# Design review: a helical minibinder for a Fictibacillus SLAP domain-containing protein

Target, a SLAP domain-containing protein from Fictibacillus (possibly a single domain of it): MQRLMFEQKWDQTISEQDRALITNLFEQSKHEEGAPVKFTFVRSALNHKGDLLVMCLLHHFGGETLTFSEQELTYYEKGSAVAQSVFTITHTALPPHTSMPWTFIFPKQTVMKQPTLAHGELRL

Starting binder, 64 residues: MEEFYLDFDENDIFTQVLVQFFFFFQRILEKAKGASEEEKKKKKEELEKNLSKFKKFLQQEKNQ

Here is the predicted structure of the unmutated complex.
Amino acid sequence: MQRLMFEQKWDQTISEQDRALITNLFEQSKHEEGAPVKFTFVRSALNHKGDLLVMCLLHHFGGETLTFSEQELTYYEKGSAVAQSVFTITHTALPPHTSMPWTFIFPKQTVMKQPTLAHGELRL
Amino acid sequence: MEEFYLDFDENDIFTQVLVQFFFFFQRILEKAKGASEEEKKKKKEELEKNLSKFKKFLQQEKNQ
Repeated sequence: MQRLMFEQKWDQTISEQDRALITNLFEQSKHEEGAPVKFTFVRSALNHKGDLLVMCLLHHFGGETLTFSEQELTYYEKGSAVAQSVFTITHTALPPHTSMPWTFIFPKQTVMKQPTLAHGELRL
Repeated sequence: MEEFYLDFDENDIFTQVLVQFFFFFQRILEKAKGASEEEKKKKKEELEKNLSKFKKFLQQEKNQ
């Protein structure tokens, strides 16, 4: 059975509104659909430096502990690649059958097109 | 202000907390424009709750 996990400091600081949103999105998206790792989009924004911030729900459907290390991700809007970068999640591994919210930060120089910040999608 | 951000990992836990507050703050500012007095009062209460969480987090990091 898939479980929702919040990293300890993330859990300590998340707003009640975002906790409810993420919990609802988890219930809608917790079922495996072909790939052992899937991302559910939550929201995106640009910071004042032009970095692209993409909050998602990272789903690990596999039966072994997942370490997210040096993994290339591409962010799409309307089927078009907008940004691409390499990520490591340090100090947190995902237990089997576990989903976790996380924000991926794409540095401005990795942003290839002006983001619309509507609905997006993360892919491996 | 820029010195505050110079030496941290983009996707470490401390950065994750800062970004959560950024998203929250941005949403509050966007919703405040043109809002009724009742809506502004509710947003102020929400801001105070989340700011309290953020202050507690910063205090804990200082004590490490």

The site combined a helical stretch of the target, running from K9 to D18, with neighbouring strands bearing R43, A45, L53, M55, W102, T103 and I105, and a loop around T90. The starting binder met it mainly with its second helix, while its third helix lay along the target's helical stretch. All structures and changes in binding described here were computed, and none was measured.

## 1. N11P + Q16Y

N11P + Q16Y was predicted to weaken binding relative to the starting design. Binder N11, in a loop, had hydrogen-bonded to the backbone of target I105. Q16, on the second helix, had hydrogen-bonded to target W10 and the T103 backbone while resting against W102. Proline cannot donate a hydrogen bond, and tyrosine is much bulkier than glutamine. Either could have mattered, but the variant could not be placed reliably on the target.

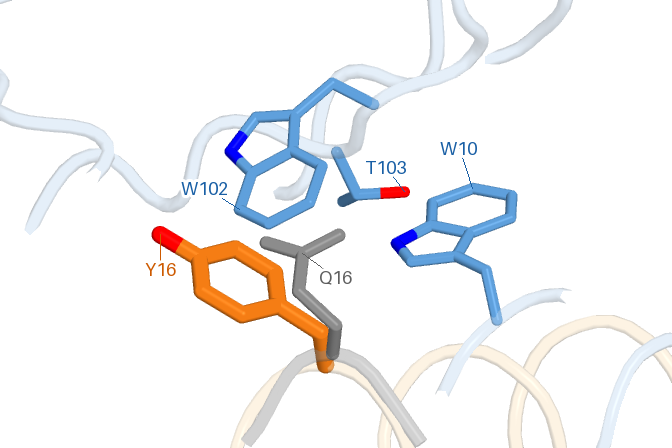
Q16Y beside target W10, W102 and T103, with the old side chain in gray, the new one in orange and target residues in blue. These views use one predicted model apiece and draw its polar contacts as dashes; only those that persist from model to model count as bonds in the text.

## 2. Q16M + F22L

With Q16M + F22L, the modelled interface deteriorated. Methionine has roughly glutamine's reach but lacks the amide that bonded to target W10 and T103. Leucine shrank a second-helix side chain that had lain against target N47 and L53. The pose became uncertain, leaving both explanations open.

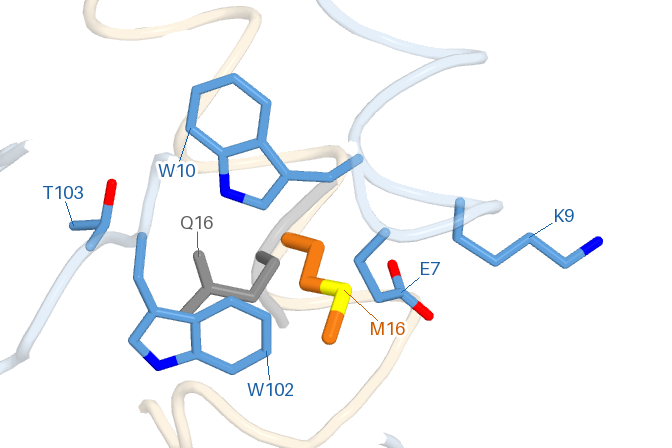
Q16M with target E7, K9, W10, W102 and T103.

## 3. V19Y + F23W

Predicted binding weakened with V19Y + F23W. On the second helix, V19 had touched target T103 and I105, and F23 had covered a strand patch formed by R43, S44, A45, L53 and M55. Enlarging both may have crowded this surface, though no dependable pose emerged to confirm it.

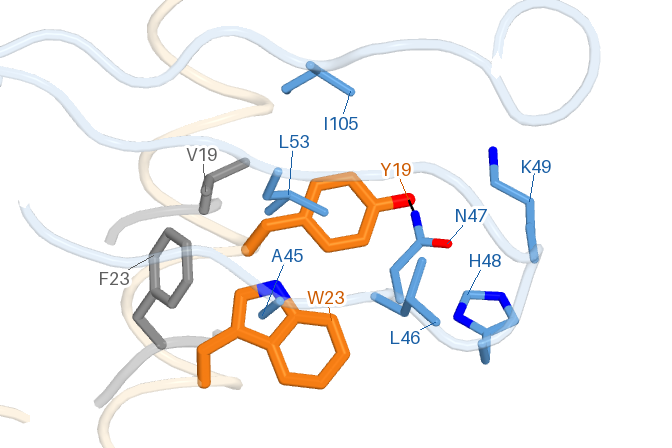
F23W and V19Y near target A45, L46, N47, L53 and I105.

## 4. Q20S + F23Y + E46H

Q20S + F23Y + E46H also made the modelled interface deteriorate. Binder Q20 had hydrogen-bonded to target T13 and the I14 backbone, a span probably too long for serine. Tyrosine added a hydroxyl at the strand patch, and histidine replaced a third-helix glutamate that had bonded to target Q17. With the binder's placement unresolved, the cause was unclear.

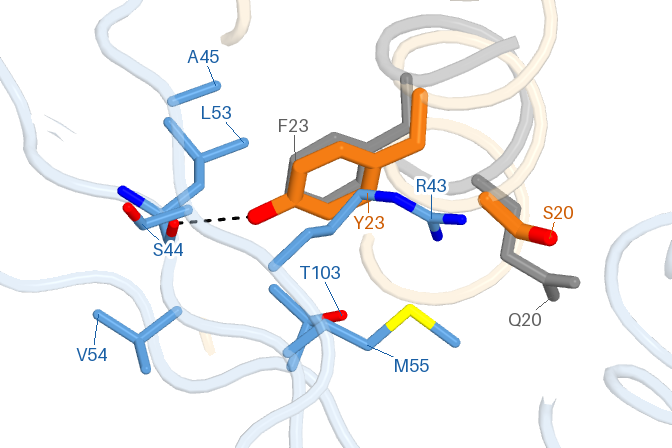
F23Y and Q20S with target R43, A45, L53, M55 and T103.

## 5. R27E + Q60E + Q64N

R27E + Q60E + Q64N left predicted binding about the same and was not kept. Binder R27 had sat near the like-charged target R43. Glutamate formed a salt bridge there but also approached the acidic target D18, perhaps exchanging one repulsion for another. Near the binder's C-terminus, positions 60 and 64 only grazed target Q12 and K9, before and after.

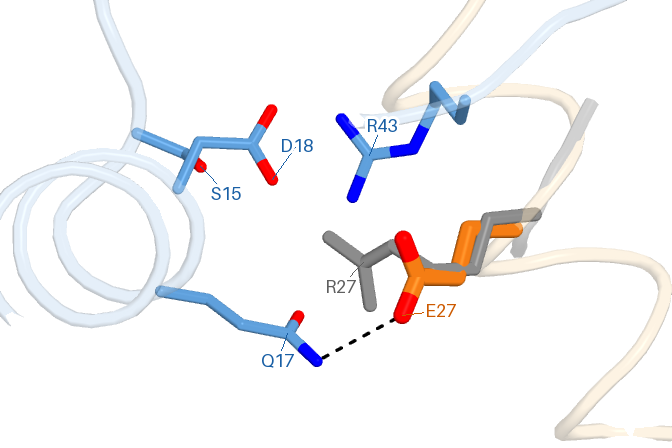
R27E with target S15, Q17, D18 and R43.

## 6. F23H + N50L

The modelled interface deteriorated under F23H + N50L. Histidine put a polar ring where phenylalanine had covered target L53 and M55, and leucine replaced a third-helix amide beside target S15. The model gave no trustworthy arrangement from which to separate their effects.

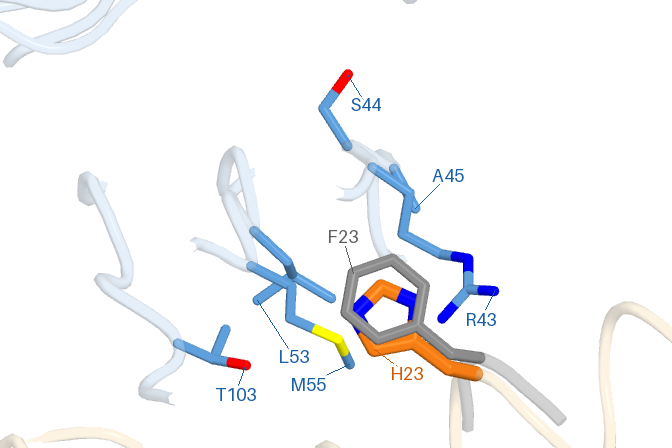
F23H with target R43, S44, A45, L53, M55 and T103.

## 7. E10D + N11D + V19A

E10D + N11D + V19A produced little change in predicted binding, so the starting design remained the running best. Binder position 10 lost its faint contact with target I105, and position 11 let go of both F87 and the I105 backbone. A19 still reached target T103 but no longer I105. These contacts therefore appeared dispensable, unless the substitutions offset one another.

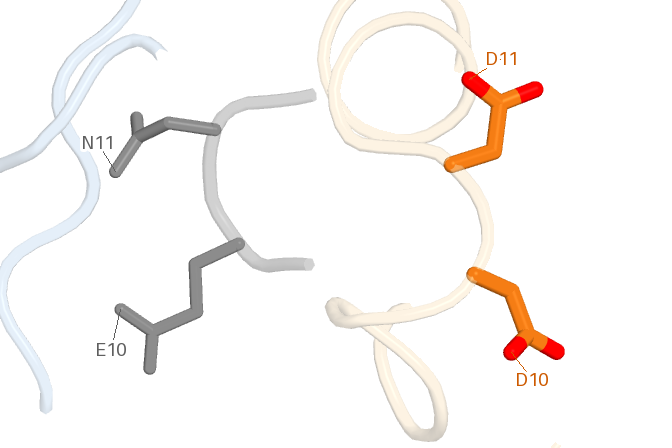
N11D and E10D, with the old binder laid onto the new pose and no target residue close enough to draw.

## 8. Q16F + F23G + E46D

Q16F + F23G + E46D was predicted to weaken binding. Phenylalanine could not reproduce Q16's hydrogen bonds to target W10 and T103. Glycine left no side chain for the strand patch and tends to destabilize helices, while aspartate shortened the reach toward target Q17. All were plausible costs, but the pose was too uncertain to distinguish them.

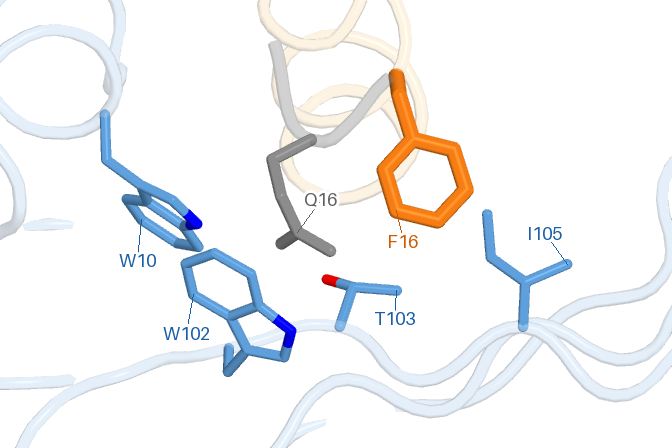
Q16F laid onto the earlier design's pose, with target W10, W102, T103 and I105.

## 9. Q20N + F23E

With Q20N + F23E the modelled interface improved, and this became the running best. The shorter N20 stayed against target W10 but hydrogen-bonded to T103 in place of T13 and I14. E23 gave up contact with target L53 and M55, kept A45, and formed a salt bridge with R43, although D18 was close by. Binder N50 also gained a bond to the target's T13 backbone. The new polar pairings may have outweighed the lost packing, but neither substitution was tested alone.

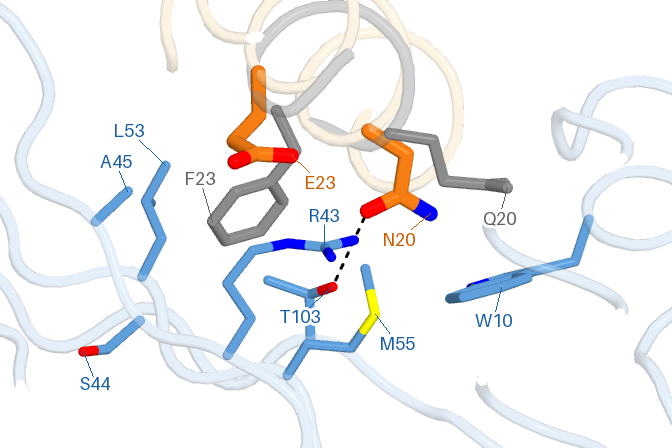
F23E and Q20N with target W10, R43, A45, L53, M55 and T103.

## 10. L6M + I13Y + V19Q

L6M + I13Y + V19Q was predicted to weaken binding greatly. Binder L6, on the first helix, had made no lasting target contact. I13, on the second, had nestled among target E7, K9, H91 and W102, and V19 had met L53 and I105. Tyrosine may have been too large for the former site, or glutamine too polar for the latter. No reliable complex was obtained.

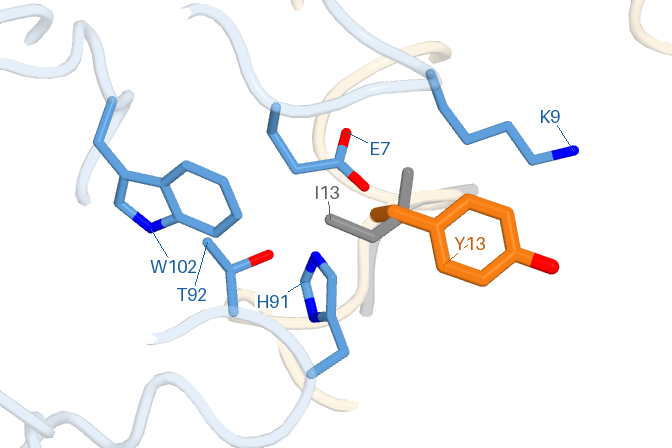
I13Y with target E7, K9, H91, T92 and W102.

## 11. T15N + Q16V + N20I

The modelled interface deteriorated sharply with T15N + Q16V + N20I. Binder T15 had only brushed target I105, but Q16 and N20 had both hydrogen-bonded to T103, and Q16 also to W10. Valine and isoleucine cannot make those side-chain bonds, which may explain why the binder had no well-defined position.

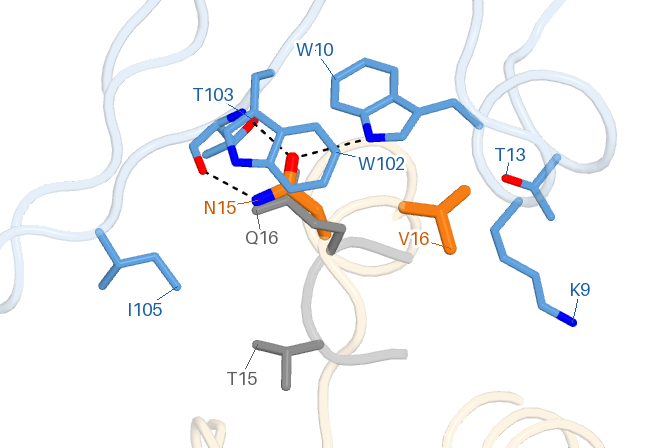
Q16V and T15N with target K9, W10, T13, W102, T103 and I105.

## 12. D12E + E23L + R27S

D12E + E23L + R27S was predicted to strengthen binding and became the running best. Early in the second helix, D12 had scarcely reached the target's loop. One methylene longer, E12 hydrogen-bonded to the T90 side chain and the T90 and H91 backbone, and lay against I89 and W102.

L23 traded the salt bridge with target R43 for nonpolar contact with L53 and M55. S27 gave up arginine's salt bridge with target D18 but removed a positive charge beside R43. Any of these could have contributed to the gain.

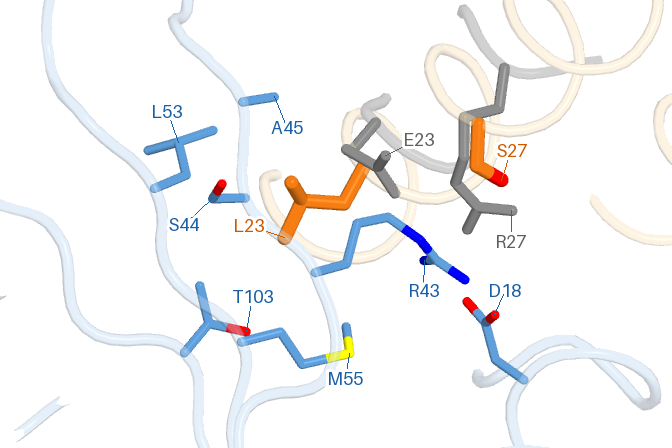
E23L and R27S with target D18, R43, A45, L53 and M55.

## 13. L6F + N20Q + L23V

Against the new running best, L6F + N20Q + L23V weakened predicted binding. Binder position 6 stayed off the interface. Q20 bonded to target T13 instead of T103, and binder Q16 lost its packing against W10. The smaller V23 kept target L53 and M55 and touched R43, but lost S44 and A45. A poorer fit at 20 or 23 seemed the likeliest cause.

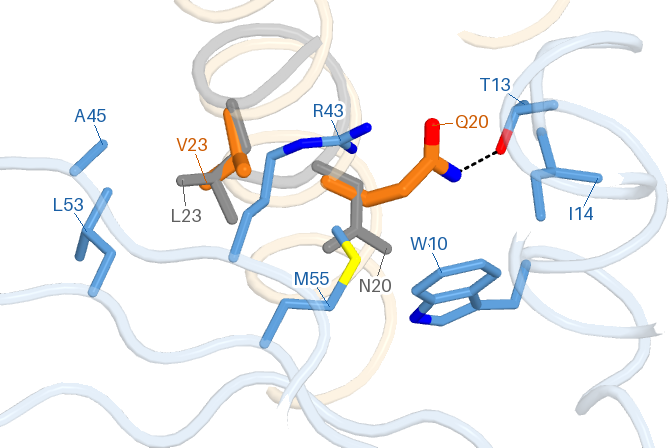
L23V and N20Q with target W10, T13, I14, R43, A45, L53 and M55.

## 14. E12R + Q16L + S27D

E12R + Q16L + S27D caused the modelled interface to deteriorate. R12 lost its hold on the target's T90 loop, where the backbone NH groups probably suit a hydrogen-bond acceptor. L16 lay against target W102, T103 and I105 without glutamine's hydrogen bonds, and binder V19 lost T103 and I105. D27 gained a salt bridge with target R43, which evidently did not compensate.

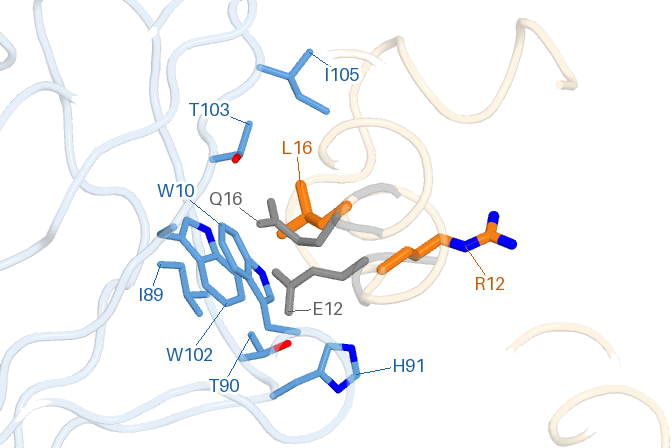
Q16L and E12R with target W10, I89, T90, H91, W102, T103 and I105.

## 15. E12R + F22A + E46M

Binding was predicted to weaken with E12R + F22A + E46M. Arginine again failed to engage the target's loop, this time with binder Q16 intact. A22 lost the ring's contacts with target L46, N47 and L53, whereas M46 still touched Q17. The contacts pointed to positions 12 and 22 without isolating either.

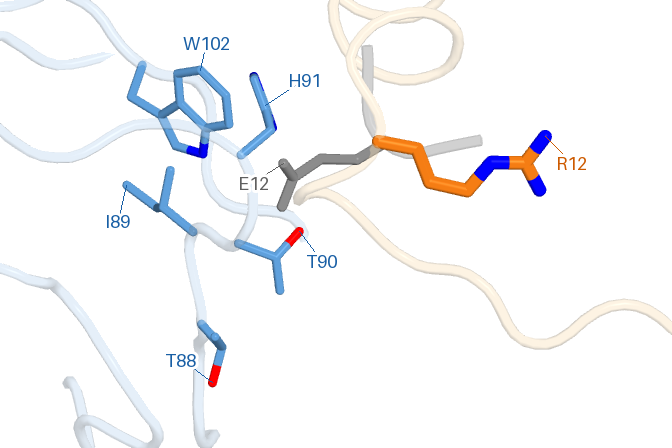
E12R with target T88, I89, T90, H91 and W102.

## 16. Q16I + F57D

Q16I + F57D brought a large deterioration of the modelled interface. Isoleucine removed the amide that bonded to target W10 and T103. Aspartate replaced a third-helix ring that had rested on target K9 and T13. It might in principle have paired with the lysine, but the model found no convincing placement for the binder.

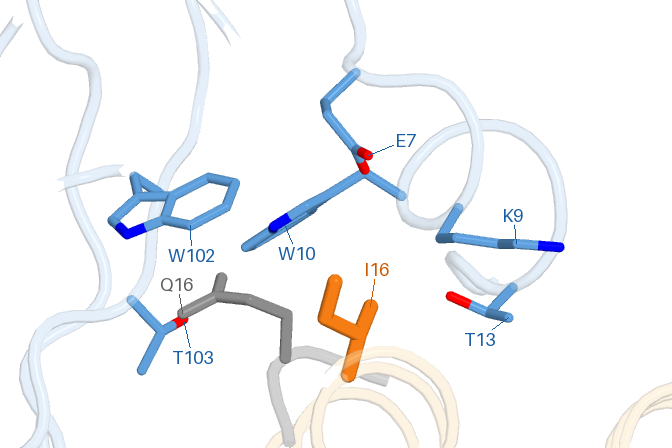
Q16I with target E7, K9, W10, T13, W102 and T103.

## 17. F8W + N20H

F8W + N20H left the modelled interface roughly as good as before and was not carried forward. On the first helix, W8 reached target I105, which phenylalanine had not steadily touched. H20 kept target W10, gained I14, lost M55 and moved its hydrogen bond from T103 to T13. Binder Q16 again lost packing against W10, so gains and losses may have cancelled.

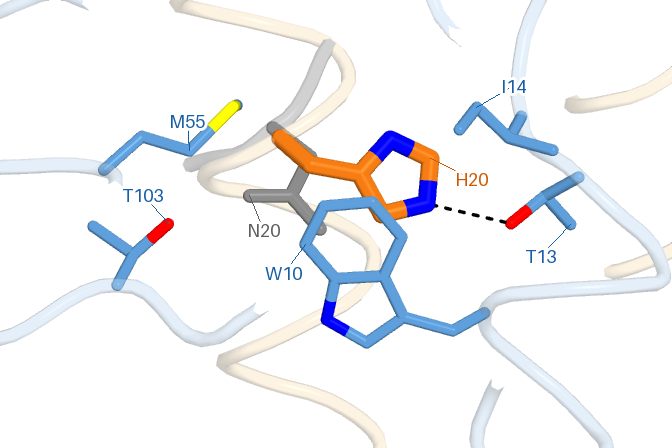
N20H with target W10, T13, I14, M55 and T103.

## 18. V19A + S52K + F54L

The modelled interface improved with V19A + S52K + F54L, and all three were kept. A19 retained target L53 and I105 while releasing T103, and binder N20 gained contact with I14. Third-helix positions 52 and 54 had no steady target contact before or after. The contacts did not clearly explain the gain. Since V19A had also been part of the neutral design 7, an effect within the binder's own fold remained possible.

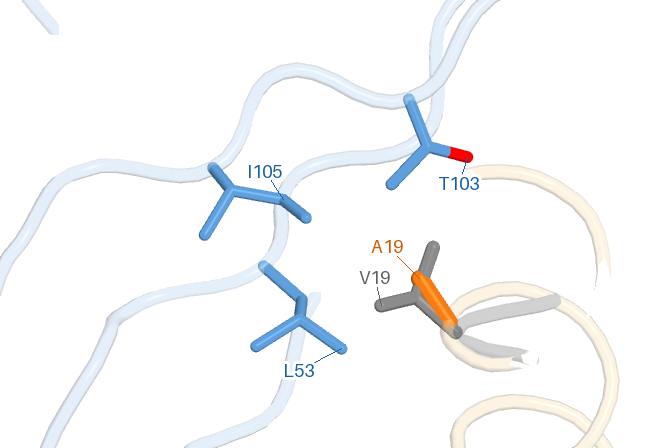
V19A with target L53, T103 and I105.

## The best design and what the target favors

Design 18 was the best overall, with a confidently modelled interface and far stronger predicted binding than the start. It carried D12E, V19A, Q20N, F23L, R27S, S52K and F54L.

Final binder: MEEFYLDFDENEIFTQVLANFFLFFQSILEKAKGASEEEKKKKKEELEKNLKKLKKFLQQEKNQ

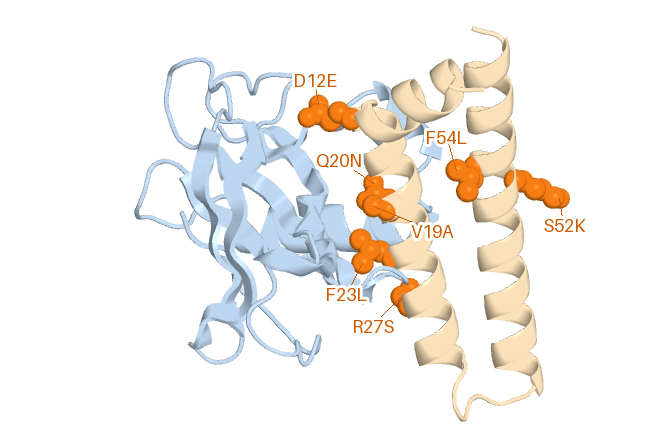
The whole final complex, with the target in pale blue, the binder in pale orange and side chains that differ from the start as orange spheres.

The predictions favored an interface carried by the binder's second helix, with polar anchors beside nonpolar packing. These preferences are inferences, because every design combined substitutions. Glutamate at 12 reached the target's T90 loop, where aspartate fell short and arginine disengaged. Glutamine at 16 bonded to target W10 and T103, and every design that replaced it with an aromatic or aliphatic residue fared worse. Position 20 suited a hydrogen-bonding side chain, with asparagine retained and histidine tolerated alongside F8W.

For packing, the predictions favored keeping binder I13 against target W102, F22 against L46, N47 and L53, and F57 against K9 and T13. Position 19 suited a small nonpolar residue. Leucine at 23 covered the target's A45, L53 and M55, though glutamate paired with R43 also featured in an improvement. Neutral serine served at 27, between the opposite charges of target R43 and D18.

The changes to avoid, on these predictions, were larger side chains at 13 or 19, and tryptophan, tyrosine, histidine, glycine or valine at 23. Above all, the models argued against giving up the hydrogen bonds at 12 and 16.